Nanobody mutations against the plasmid stabilization protein ParE

A phenylalanine on an N-terminal strand, beside a helical surface of mixed nonpolar and charged residues, marked this site on ParE from Opitutaceae. Nothing here was measured: the structures were predicted, and every verdict on binding was inferred from them.

Target sequence: MKASFNRLAEAELIAAARYLQTEAGLGREFLNEYQAWEGRTRRFPASCPEIAPGVRCGFLKRFKYHVTYTIRGDTLRILYVRSARQAPLRNLLRG

Starting nanobody: QVQLQESGGGLVQPGGSLRLSCAASGTDSGYVITGWYRQAPGKERELVASILLPVSVRYAESVEGRFTISRDNVKNTLYLQMNSLKPEDTAMYYCRDLLTGSWGQGTQVTVSS

Folding the sequences together gives this model.
């Protein structure tokens, strides 16, 4: 299964990596956890719970980030990458 | 501290090809080179291609189908294969480190008959 990013989700992943690099020197480790999560989820795309019809949310346990996605044919479409400390999403407007 | 060095630029005729390289020197921790950018005189620097993760590759519309980005993690080197070059591809080409935002020095690509 392929993966692709909404542009805002890609920016969020980069910003998180940069933030963690600046604050703790752990930017690479964050990207490694994301990559491992993405690899597993591309094999088992329905393994994460749905939070809305067709929208699923995974969890990066070490760094406490949520990754929100949808499945489009053979593509895992990443919609959001947000710290668990952020306010919950109210509207899921991304595609 | 990451030191980025682009190479492989030059003068080429329309329809020609070039392969750019970006080498990063520094520690084995924390540095991820993900993107090629270009800047023509009088224009803003624009993204040409990025490879954030093995399956996440993006291209500017103007270069899609002609350029191919790749990364050799063993050599810590980012590549841009540029085929079917056009005069509008003339620019200074830069690579960028994802985590620090640092730019390389640039390599000039000139496409002219």
């Amino acid at each position: 299964m392929k993966a692709s990013f909404n542009r805002l989700a890609e920016a969020e992943l980069i910003a998180a990596a940069r933030y963690l690099q600046t604050e703790a020197g752990l930017g690479r480790e964050f990207l490694n956890e994301y990559q491992a999560w993405e690899g597993r989820t591309r094999r088992f795309p329905a393994s994460c719970p749905e939070i809305a019809p067709g929208v699923r949310c995974g969890f990066l346990k070490r760094f406490k980030y949520h990754v929100t996605y949808t499945i489009r044919g053979d593509t895992l479409r990443i919609l959001y990458v947000r710290s668990a400390r952020q306010a919950p999403l109210r509207n899921l407007l991304r595609g | 501290q990451v030191q980025l060095q682009e190479s492989g630029g030059g003068l080429v005729q329309p329809g020609g090809s070039l392969r750019l390289s970006c080498a990063a020197s520094g520690t084995d921790s924390g540095y991820v080179i993900t993107g090629w950018y270009r800047q023509a005189p009088g224009k803003e620097r624009e993204l040409v291609a990025s490879i954030l993760l093995p399956v996440s590759v993006r291209y500017a519309e103007s270069v899609e189908g002609r350029f191919t980005i790749s990364r050799d993690n063993v050599k810590n080197t980012l590549y841009l294969q540029m085929n079917s070059l056009k005069p509008e591809d003339t620019a200074m080409y830069y690579c960028r480190d994802l985590l620090t935002g640092s730019w390389g020095q640039g390599t000039q690509v000139t496409v002219s008959s």

Numbering is sequential along each chain. Mutated residues always belong to the nanobody, and the residues they contact to ParE. The parent sequence means the best design at that point.

1. The first variant put glutamine in place of Val32, asparagine in place of Pro54 and aspartate in place of Gly101. Val32 had touched Leu31, Pro54 had touched Gln35, and Gly101 had no steady partner. The calculation favored it, making it the parent sequence. Gln32 kept Leu31 and hydrogen-bonded to Asn32 and Gln35, Asp101 formed a salt bridge with Arg18, and Asn54 made no steady contact. Nanobody Ile33 also gained Ile14 and Leu31. The new polar pairings plausibly helped, though no mutation was isolated.

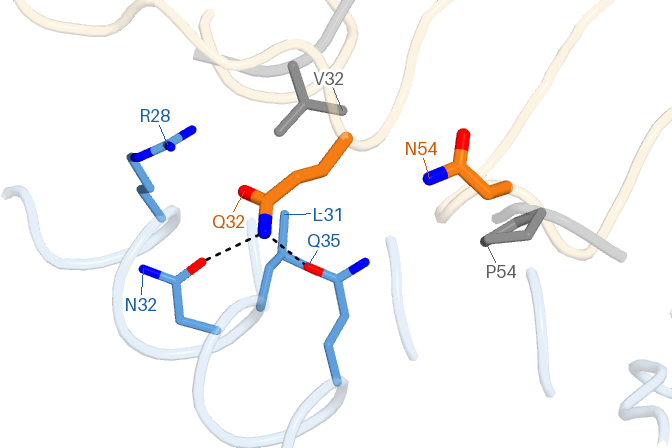
Glutamine in place of Val32 and asparagine in place of Pro54 near ParE Leu31, Asn32 and Gln35, with old side chains overlaid in gray, new ones orange and target residues blue. In every panel, a dashed line is a polar contact in that particular model; some don't hold up in repeat predictions, and the text doesn't count them.

2. Next came arginine in place of Leu52, tyrosine in place of Arg58 and glutamine in place of Leu99. Leu52 had contacted Glu10 and Ile14, Arg58 had paired with Glu10, and Leu99 had nestled among Ala17, Gln21, Gly27, Arg28 and Leu31. This variant was strongly disfavored by the calculation. No reliable pose emerged, perhaps because two nonpolar contacts and a salt bridge were disturbed together.

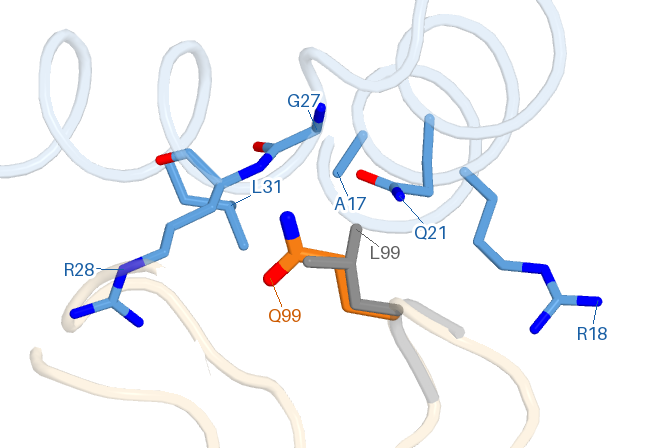
Glutamine in place of Leu99, overlaid on the parent pose near ParE Ala17 and Leu31.

3. CDR2 received serine in place of Leu52, alanine in place of Leu53 and isoleucine in place of Ser56. Leu52 had lain against Glu10 and Ile14, Leu53 against Tyr34 and Gln35, and Ser56 had hydrogen-bonded to Glu10. The result was expected to be a weaker binder. Ser52 lost its partners and Ala53 kept only Tyr34, which probably outweighed Ile56 packing against Phe5 and Glu10.

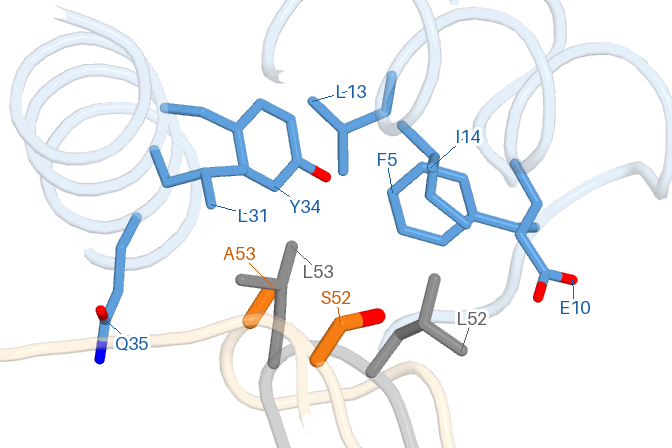
Serine in place of Leu52 and alanine in place of Leu53, near ParE Ile14 and Tyr34.

4. This variant had asparagine in place of Gly30, asparagine in place of Ser56 and isoleucine in place of Leu98. Gly30 had grazed Arg28, Ser56 had bonded to Glu10, and the Leu98 backbone to Arg18. The calculation disfavored it. Both bonds survived, but nanobody Gln32 lost its hydrogen bonds and Ile33 lost Ile14, suggesting a shift in CDR1.

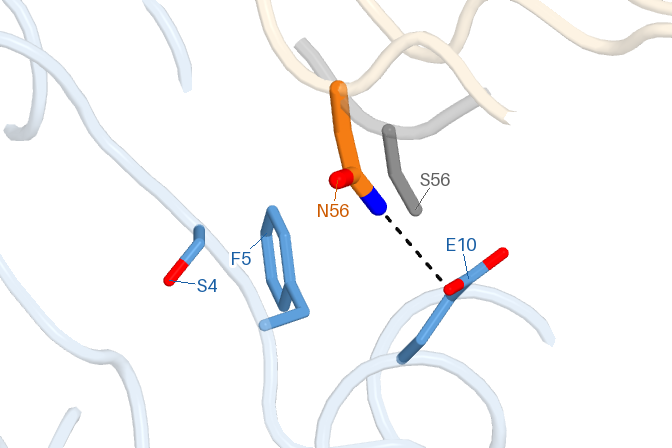
Asparagine in place of Ser56, near ParE Phe5 and Glu10.

5. Asparagine in place of Leu53, serine in place of Leu99 and threonine in place of Asp101 changed residues that had met Tyr34, the Ala17/Leu31 patch and Arg18, respectively. A much weaker binder was expected. The complex could not be placed confidently, possibly reflecting the loss of nonpolar surface along with a charge pair.

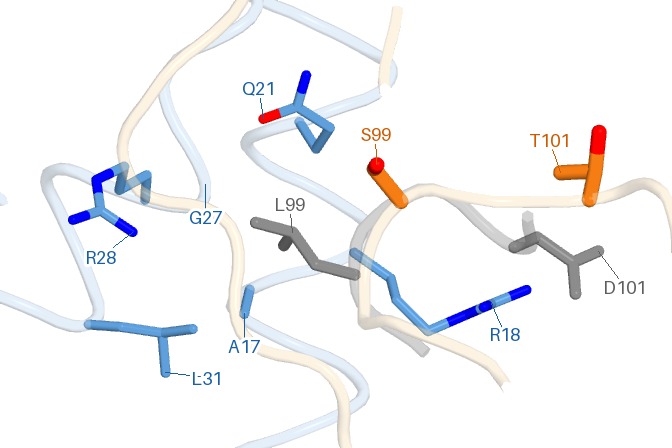
Serine in place of Leu99 and threonine in place of Asp101, overlaid on the parent pose near ParE Arg18 and Leu31.

6. Valine in place of Leu53 was tried alone, where leucine had rested on Tyr34 and Gln35. Expected to be a stronger binder, it became the parent sequence. Valine kept both partners, and neighboring Asn54 gained hydrogen bonds to Gln35 and Glu38, although Ser56 lost its bond to Glu10. The shorter side chain may have let the loop settle against the helix.

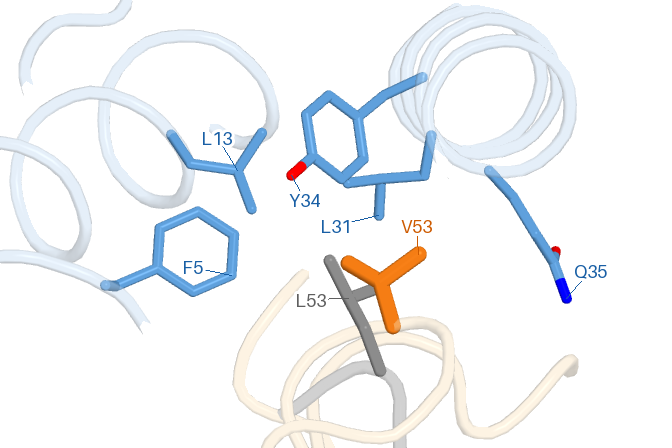
Valine in place of Leu53, near ParE Tyr34 and Gln35.

7. Arginine in place of Ile33 came with methionine in place of Arg58 and phenylalanine in place of Leu98. Ile33 had touched Ile14 and Leu31, Arg58 had paired with Glu10, and the Leu98 backbone had bonded to Arg18. The calculation heavily disfavored this set. It gave no dependable pose, with a charge facing nonpolar residues and a missing salt bridge both plausible causes.

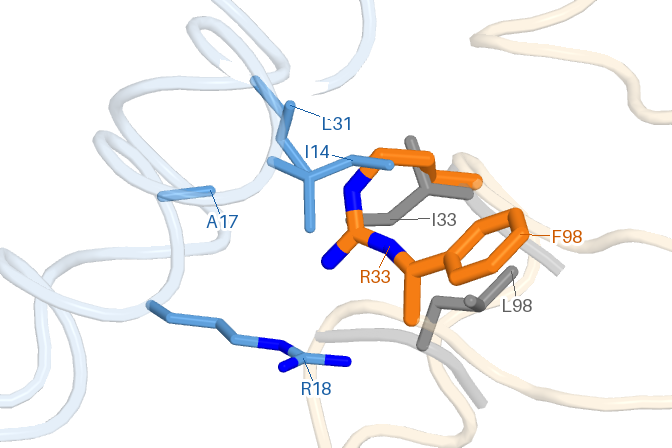
Arginine in place of Ile33 and phenylalanine in place of Leu98, near ParE Ile14, Arg18 and Leu31.

8. Threonine in place of Asp28 and leucine in place of Tyr31 accompanied isoleucine in place of Leu98. Asp28 and Tyr31 had brushed Arg28, while Leu98 had offered its backbone bond to Arg18. The variant was favored by the calculation and became the parent sequence. Ile98 kept that bond and reached Ile14, Thr28 and Leu31 of the nanobody had no steady contacts, and its Ser29 met Arg28. The added packing may have helped, but Ile98 also appeared in disfavored variant 4, so context apparently mattered.

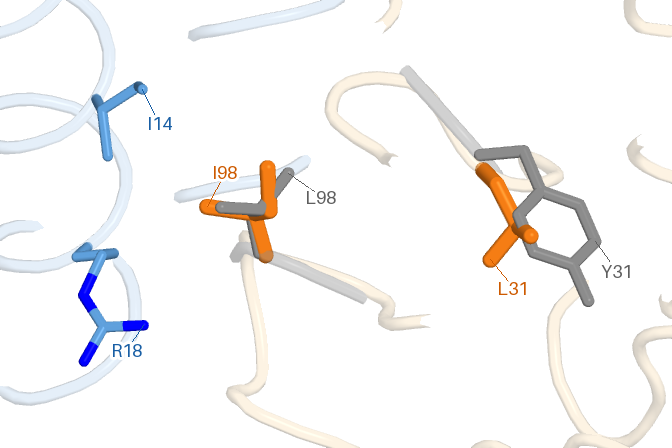
Isoleucine in place of Leu98 and leucine in place of Tyr31, with ParE Ile14 and Arg18.

9. Here the mutations were valine in place of Ile33, asparagine in place of Ser56 and alanine in place of Val57. Ile33 had contacted Ile14 and Leu31, Ser56 had met Phe5 and the Ala3 backbone, and Val57 had no steady partner. The prediction was for a weaker binder. Asn56 lacked the hydrogen bond to Ala3, and nanobody Asn54 lost its bond to the Gln35 backbone, suggesting a looser CDR2.

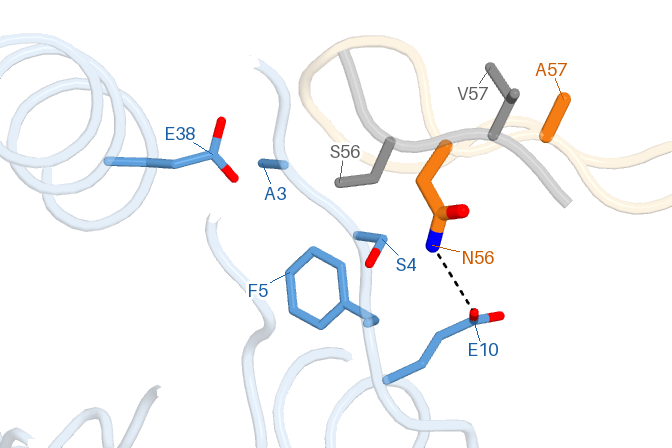
Asparagine in place of Ser56 and alanine in place of Val57, with ParE Ala3 and Phe5.

10. Glutamate in place of Thr27, leucine in place of Val55 and isoleucine in place of Leu99 followed. Thr27 had skimmed Arg28, Val55 had touched Ala3 and Arg42, and Leu99 had covered the Ala17/Leu31 patch. The calculation strongly disfavored them. Glu27 made a backbone bond to Arg28, but Leu55 lost its partners and Ile99 lost Gly27 and Arg28. Side-chain shape seemed to matter as well as hydrophobicity.

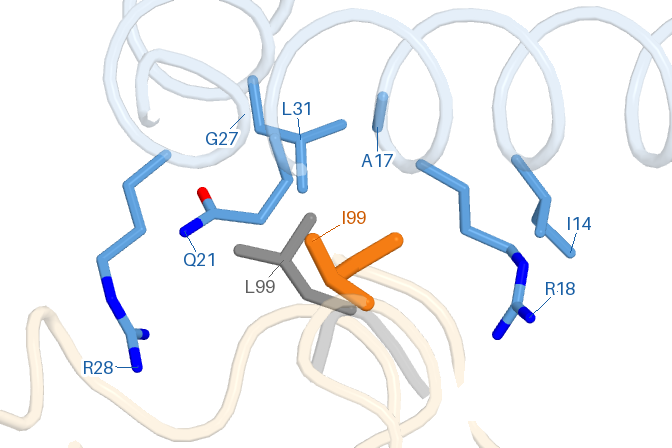
Isoleucine in place of Leu99, near ParE Ala17, Gly27 and Arg28.

11. Valine in place of Ile33 was tested by itself, at the contact with Ile14 and Leu31. It was disfavored by the calculation. Both contacts persisted, but CDR2 lost hydrogen bonds to the Gln35 and Ala3 backbones. Removing a single methyl group may have altered how the nanobody sat.

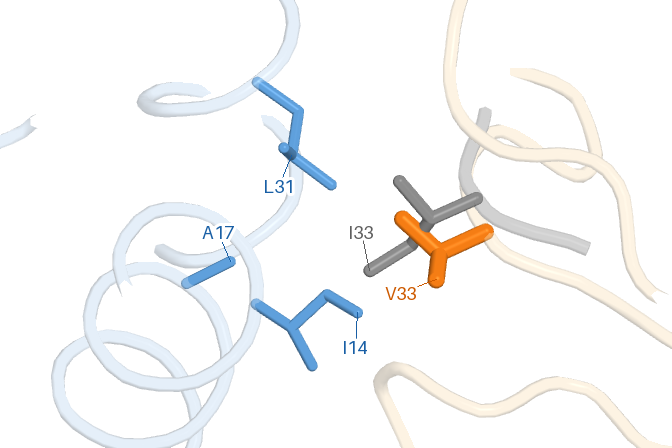
Valine in place of Ile33, near ParE Ile14 and Leu31.

12. Alanine in place of Val57, also alone, changed a residue with no steady ParE contact. This variant was expected to be a weaker binder. Alanine had no partner either, yet nanobody Asn54 lost its bonds to Gln35, and Val55 lost Arg42. Direct contacts did not explain this; valine may have supported the loop's shape.

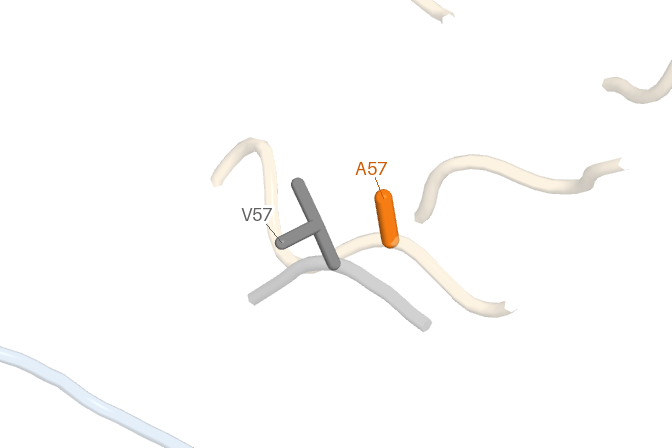
Alanine in place of Val57, with no ParE residue near enough to draw.

13. Aspartate in place of Ser56 joined isoleucine in place of Arg58 and serine in place of Arg96. Ser56 had bonded to the Ala3 backbone, Arg58 to Glu10 and the Phe5 backbone, and Arg96 had sat near the like-charged Arg18. A far weaker binder was predicted. Those bonds disappeared and Asp56 faced the negative Glu10, probably outweighing any relief of repulsion near Arg18.

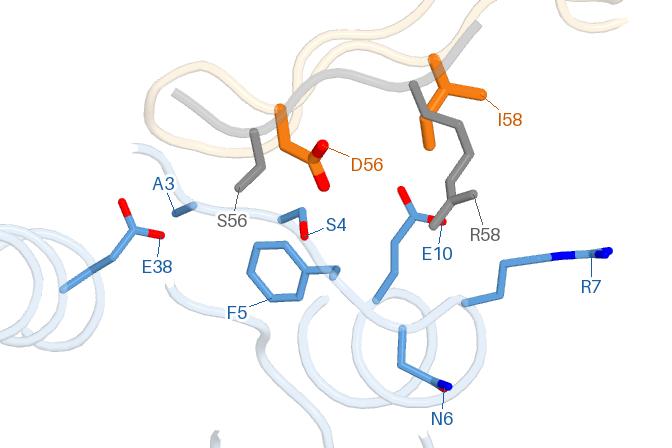
Aspartate in place of Ser56 and isoleucine in place of Arg58, near ParE Phe5, Arg7 and Glu10.

14. This variant carried histidine in place of Gln32, histidine in place of Asn54 and tyrosine in place of Leu99. Gln32 had bonded to Asn32, Asn54 to Gln35 and Glu38, and Leu99 had occupied the Ala17/Leu31 patch. It was sharply disfavored by the calculation. No trustworthy pose resulted, perhaps because the rings were too bulky.

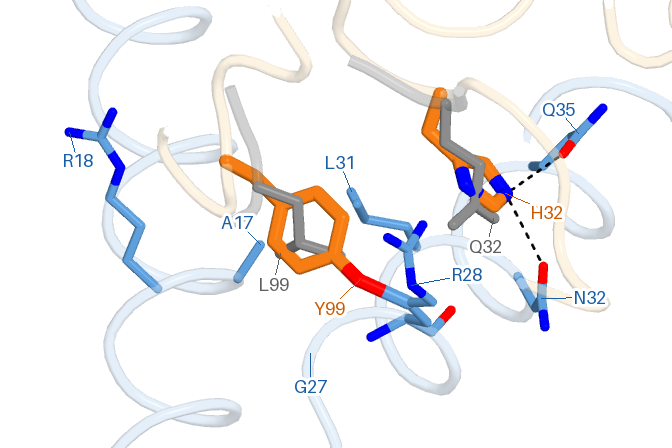
Tyrosine in place of Leu99 and histidine in place of Gln32, near ParE Ala17, Leu31 and Asn32.

15. Valine in place of Ile33 was combined with glycine in place of Asn54 and serine in place of Asp101. Ile33 had touched Ile14 and Leu31, Asn54 had bonded to Gln35 and Glu38, and Asp101 by then only grazed Arg18. The calculation disfavored the combination. Ser101 hydrogen-bonded to Arg18, but Gly54 scarcely reached the helix, a likely cost alongside Val33, already disfavored alone.

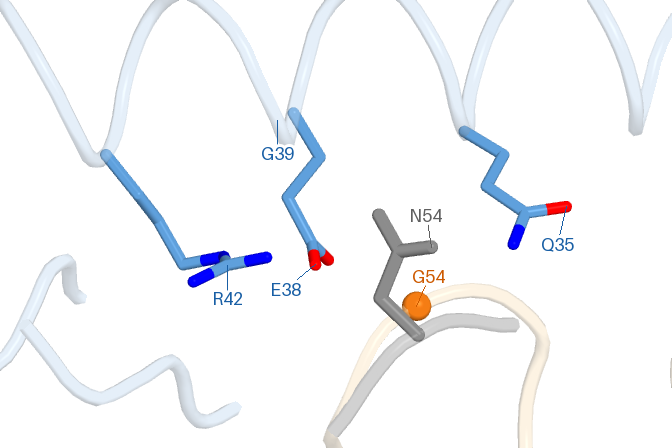
Glycine in place of Asn54, near ParE Gln35 and Glu38.

16. Glycine in place of Arg58, glycine in place of Ile98 and glutamate in place of Leu99 altered the contacts with Glu10, Ile14 and the Ala17/Leu31 patch, respectively. The variant was expected to be a much weaker binder. Its placement was uncertain, plausibly because two contacting side chains vanished and a charge replaced a nonpolar one.

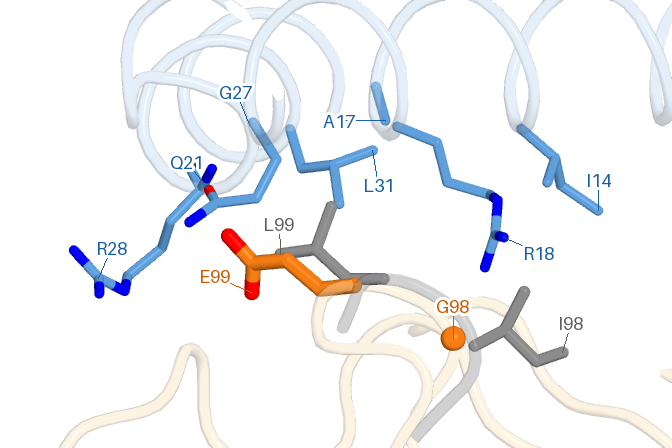
Glutamate in place of Leu99 and glycine in place of Ile98, overlaid on the parent pose near ParE Ile14, Ala17 and Leu31.

The best design was variant 8, which also carried the mutations of variants 1 and 6. The calculation favored it far above the start, with moderate confidence in its interface.

Final sequence: QVQLQESGGGLVQPGGSLRLSCAASGTTSGLQITGWYRQAPGKERELVASILVNVSVRYAESVEGRFTISRDNVKNTLYLQMNSLKPEDTAMYYCRDILTDSWGQGTQVTVSS

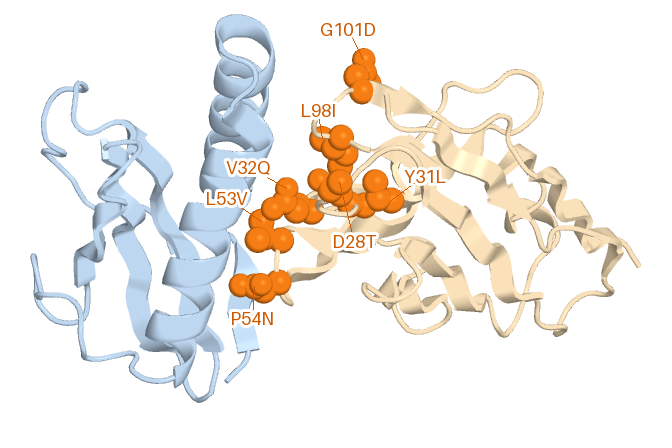
The final complex, with ParE pale blue, the nanobody pale orange and mutated side chains as orange spheres.

The predictions favored aliphatic nanobody side chains of particular shapes: Ile33, Leu52 and Ile98 around ParE Ile14, Leu99 on the Ala17/Leu31 patch, and Val53 against Tyr34. Around them, they favored polar partners, with nanobody Arg58 pairing with Glu10, Ser56 with the Ala3 backbone, Asn54 with Gln35 and Glu38, and Gln32 with Asn32.

They disfavored charges or rings on the nonpolar patch, an acid beside ParE Glu10, and trimming nanobody Ile33 or Val57. Every variant replacing nanobody Arg58 or Leu99 was strongly disfavored, though always alongside other mutations. Only the preferences at nanobody positions 33, 53 and 57 rested on single mutations.